# Mutations in a minibinder against an HTH hxlR-type domain-containing protein

The target was an HTH hxlR-type domain-containing protein from Eubacteriales.

Target sequence: MADIKIKKDHCPLILTHSLIGGKWKLKILWHILQGDNRFSELKKEIPGISEKVLYSNLKELEDARLLYREVIKEKKPSVIRYRLSEEGVEVRALIDAAHRFANRYAKKHIHTKK

Starting minibinder: PNFEKYKKEINYKIVDFIARMAYLKLSPKYDLSDEELAKYAKEKIKRKQKDIMEKFGEEIVEEMAKEIIKEKRKENQ

All structures and binding effects reported here are computed estimates that only experiments could confirm.

## I10W/F17W

Compared with the starting design, the first baseline, the binder carrying I10W/F17W showed a large predicted loss of affinity. In the binder's first helix, I10 had rested against target E86 and V89, and F17 against target W30, L33, R92 and I95. The variant could not be placed reliably on the target. The bulkier tryptophans may have crowded these sites, but their effects could not be separated.

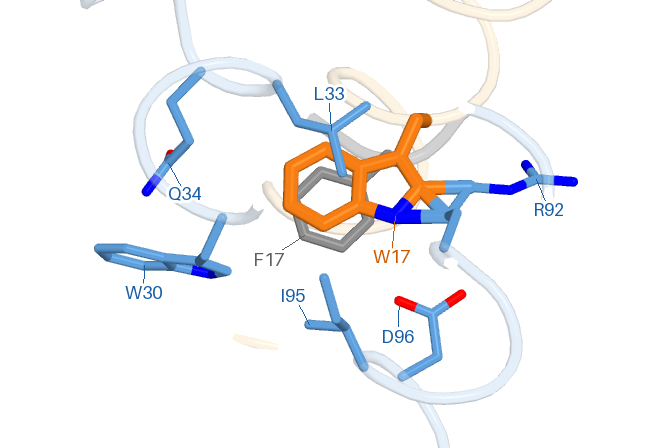
F17W near target W30, L33, R92 and I95, with the old side chain gray, the new one orange and target residues blue. Each close-up shows one of several predicted models, with close polar atoms joined by dashes; some don't hold up in repeat predictions, and the text doesn't count them.

## F17L/N76Q

For predicted binding, F17L/N76Q was very harmful. Leucine removed the aromatic ring from the largely hydrophobic patch around target W30, while glutamine lengthened a fourth-helix residue that had only grazed target R100. No dependable bound structure emerged. The ring's broader contacts made its loss the likelier cause, although this pair could not establish that.

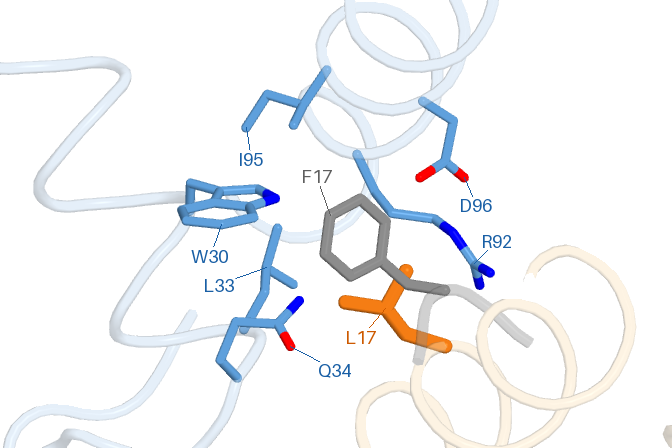
F17L beside target W30, L33, R92 and I95.

## L24N

With L24N, predicted affinity improved, and this variant became the baseline. In the first helix, leucine had lain against target H99, whereas asparagine donated a hydrogen bond to target D96. A small amide plausibly suited this polar surface. Elsewhere, binder R20 formed a salt bridge with D96, F17 reached target Q34, and binder K72 no longer sat near the like charge of target R100.

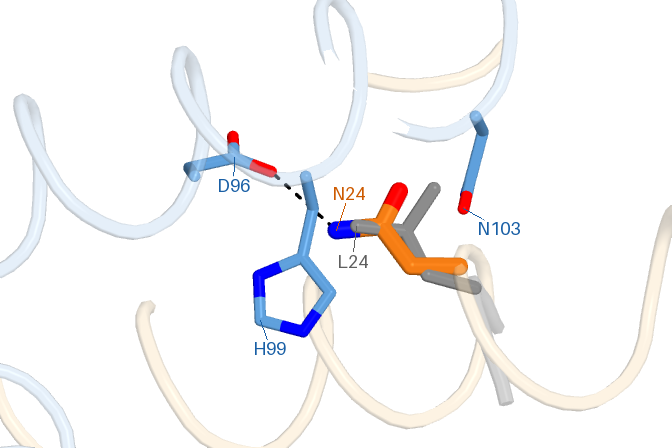
L24N with target D96, H99 and N103.

## K25V/K72H

The K25V/K72H variant's modelled grip on the target was tighter than before, and both mutations joined L24N in the baseline. Binder K25 had made no lasting contact, and valine only brushed target H99. In the fourth helix, histidine gave up the lysine's salt bridge to target D96 for light contact with D96 and R100.

Binder N24 gained a backbone hydrogen bond with target N103, while the R20 salt bridge, the F17 contact with Q34 and a hydrogen bond from binder N76 to R100 disappeared. These exchanges did not clearly explain the gain, and neither mutation could be credited alone.

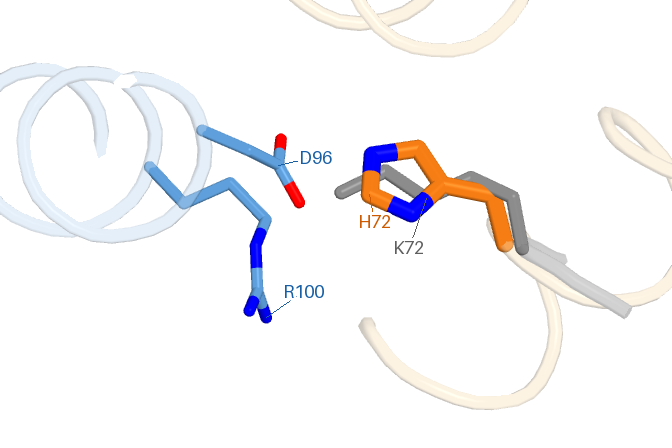
K72H beside target D96 and R100.

## F17M

Relative to the baseline, the binder carrying F17M showed a steep fall in predicted affinity. Its position on the target became uncertain. Methionine is hydrophobic but flexible, and probably could not replace the broad, rigid face that phenylalanine presented to target W30, L33, R92 and I95.

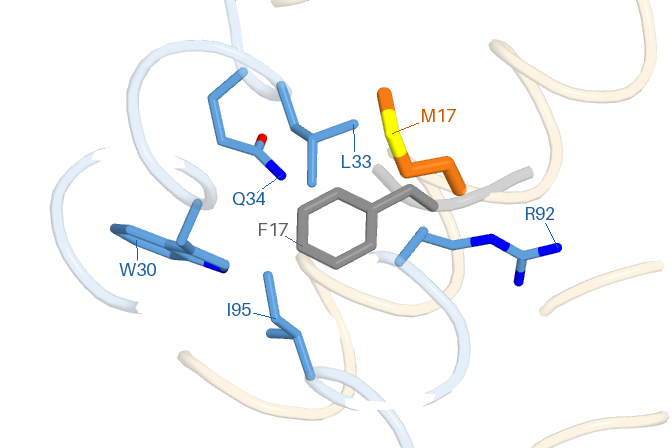
F17M among target W30, L33, R92 and I95.

## K48L

K48L was strongly detrimental to computed binding. From the binder's second helix, K48 had contacted target Q34 and formed a salt bridge with D36 in the adjoining loop. The variant yielded no trustworthy complex, plausibly because leucine offered no charge to pair with the aspartate.

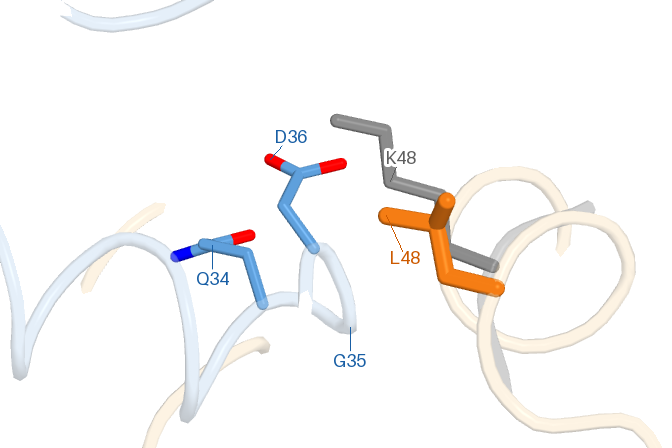
K48L near target Q34, G35 and D36, with the variant superimposed on the earlier design's pose.

## K29E/H72W

Predicted affinity diminished sharply with K29E/H72W. Binder K29, in the first helix, had no persistent target contact, and H72 had lightly touched target D96 and R100. No binding arrangement was well supported afterwards. The charge reversal, a large indole beside charged residues, or both could have been responsible.

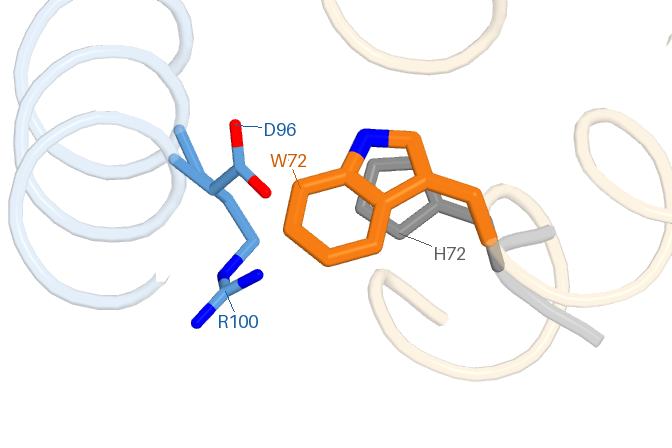
H72W next to target D96 and R100.

## N24R/V25M

The N24R/V25M variant's predicted hold was much looser than the baseline's. Arginine formed a salt bridge with target D96, but lost the asparagine's contacts with H99 and N103 and lay against the positively charged R100. Methionine lost the valine's faint contact with H99. Binder I18 also parted from target Q34, and M21 from D96. Charge repulsion and added bulk may have outweighed the new ion pair, although neither mutation was tested alone.

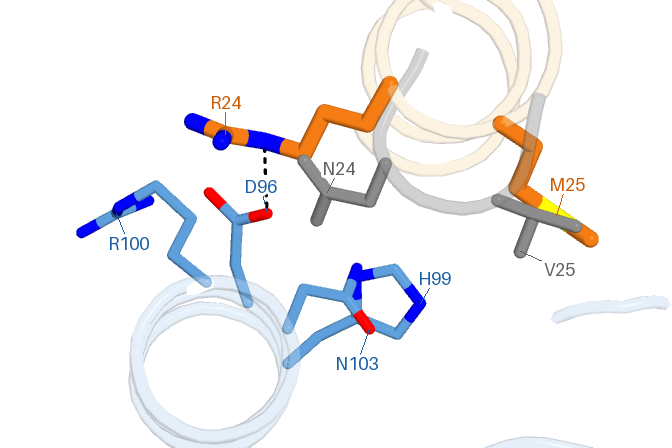
N24R/V25M with target D96, H99, R100 and N103.

## K48G

Against the baseline, the binder carrying K48G showed a large drop in computed affinity. Glycine only skimmed target Q34 and G35, and the salt bridge to D36 was gone. Binder K44 lost its hydrogen bond to Q34, and Q49 its packing against that residue. Glycine may also have loosened the helix, but the defect it shared with leucine was the missing long, positive side chain.

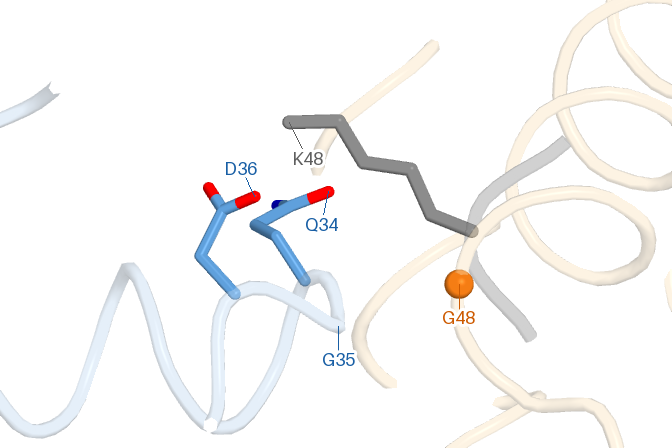
K48G beside target Q34, G35 and D36.

## N76D

For predicted binding, N76D was harmful. The fourth-helix asparagine had made glancing contact with target R100 and R104, and aspartate formed a salt bridge with R104. Binder F17 regained contact with target Q34, but K44 lost its hydrogen bond there. An ion pair at the edge of the interface may have been worth too little to offset that loss.

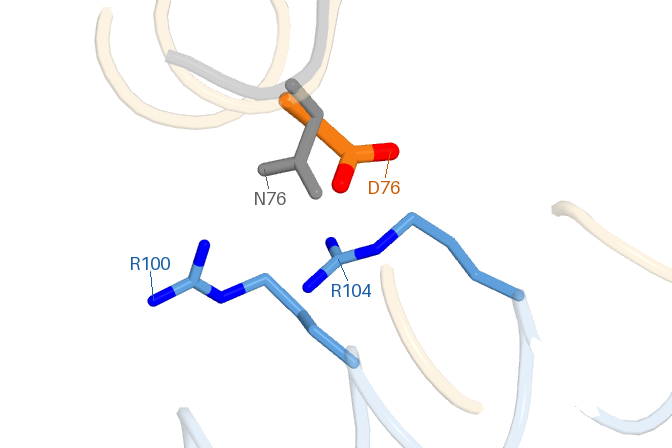
N76D with target R100 and R104.

## K13N

With K13N, expected affinity fell below the baseline. In the first helix, lysine had lain along target V89 and R92 and formed a salt bridge with E90. Asparagine touched and hydrogen-bonded to R92 but reached neither V89 nor E90. The lysine's length and charge apparently repaid the cost of sitting near an arginine.

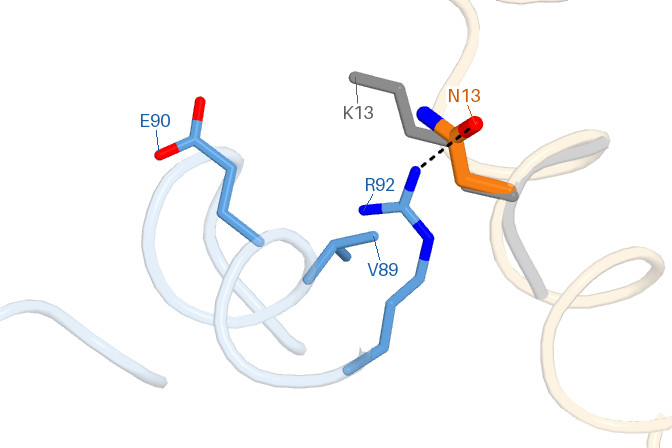
K13N near target V89, E90 and R92.

## F17V

The F17V variant's modelled grip was far weaker than the baseline's. Valine kept contact with target L33 and R92 but fell short of W30 and I95. Binder M21 now touched I95, while I18 lost target Q34. Together with methionine, and less directly leucine and tryptophan, this suggested that the site required phenylalanine's shape as well as its hydrophobicity.

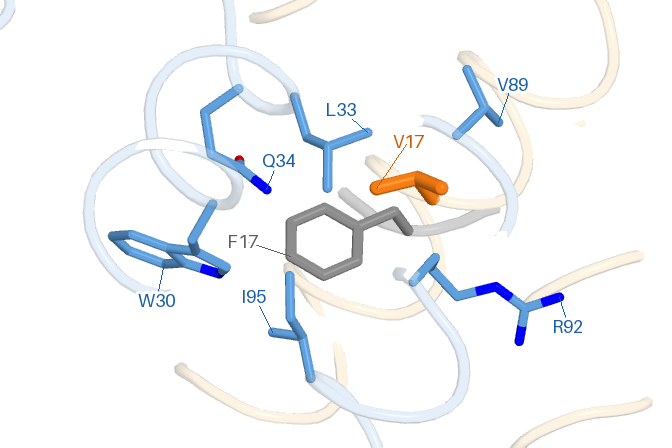
F17V among target W30, L33, R92 and I95.

## M21Y

In comparison to the baseline, the binder carrying M21Y showed a predicted loss of affinity. The first-helix methionine had touched target W30, D96 and H99, and tyrosine kept only W30 and H99. Binder I14 gained contact with target L84, but N24 lost its backbone hydrogen bond with target N103. The rigid ring may have shifted the helix where methionine could adapt.

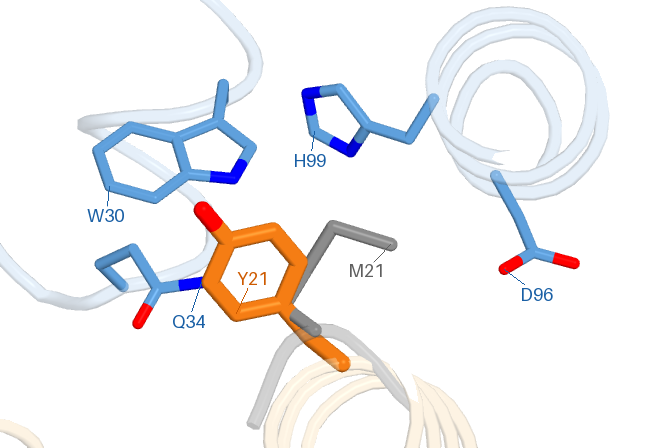
M21Y beside target W30, D96 and H99.

## A22I

A22I was beneficial to predicted binding and was carried into the baseline. Neither alanine nor isoleucine at this first-helix position touched the target consistently. The neighbouring M21 exchanged target D96 and H99 for Q34, and binder K48 lost contact with Q34. The contacts did not account for the gain, which may have come from packing within the binder.

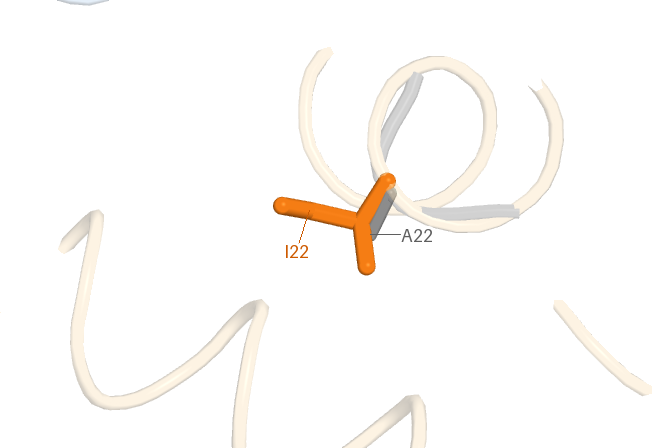
A22I, with no target residue close enough to be drawn.

## N24L

Computed affinity diminished greatly with N24L, and no credible complex was obtained. Leucine could not reproduce the asparagine's side-chain hydrogen bond to target D96, part of a set of contacts extending to H99 and N103. The starting design had tolerated leucine here, so the intervening mutations may have increased the reliance on asparagine, perhaps by removing the K72 salt bridge to D96.

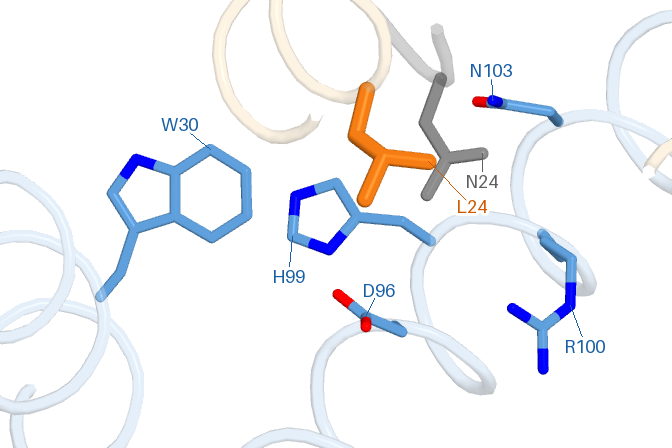
N24L near target D96, H99 and N103.

## Q49S

The Q49S variant's predicted hold was much looser than the baseline's. From the loop after the binder's second helix, glutamine had hydrogen-bonded to the backbone of target L33 and Q34 and nestled against Q34 and G35. The variant's placement was unresolved. Serine, although polar, was probably too short to reach that backbone.

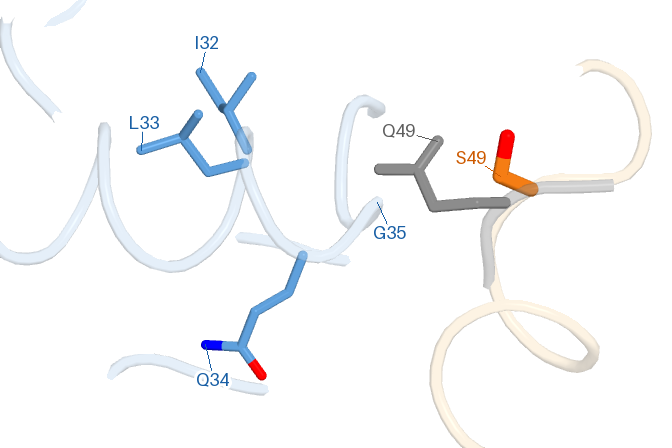
Q49S beside target L33, Q34 and G35, with the variant superimposed on the earlier design's pose.

## The final design and the target's preferences

The best design carried A22I/L24N/K25V/K72H. It was predicted to bind far better than the starting design, through a confidently modelled interface.

Final minibinder: PNFEKYKKEINYKIVDFIARMIYNVLSPKYDLSDEELAKYAKEKIKRKQKDIMEKFGEEIVEEMAKEIIKEHRKENQ

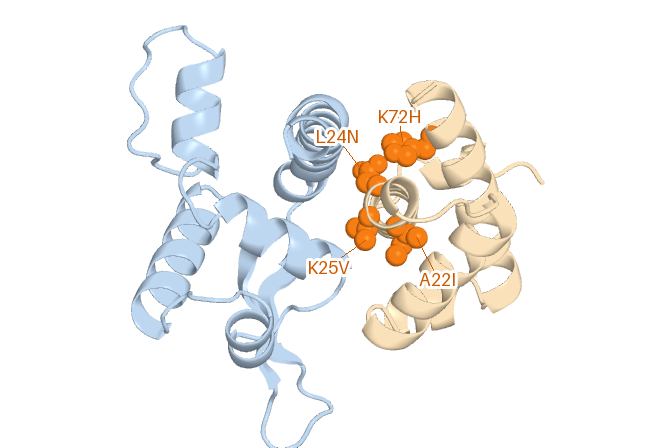
The final complex, with the target pale blue, the binder pale orange and the side chains that differ from the start as orange spheres.

The predictions favored a first helix with phenylalanine at binder position 17, covering target W30, L33, R92 and I95. On either side, they favored lysine at 13 to reach target V89 and E90, flexible methionine at 21 against W30, and asparagine at 24 to hydrogen-bond with D96. Around the target's Q34 to D36 segment, they favored a long, positive side chain at binder position 48 and glutamine at 49 for backbone hydrogen bonds.

Binder I10, I18, K44 and D51 completed the modelled interface, the last pairing with target R81, but none was varied alone. Isoleucine at 22 appeared to help indirectly, and V25 and H72 were supported only as a pair.

The predictions argued against replacing F17, shortening K13, K48 or Q49, placing tyrosine at 21, or restoring leucine at 24. They also cautioned against adding salt bridges at the expense of existing hydrogen bonds, as occurred in the variants with arginine at 24 and aspartate at 76.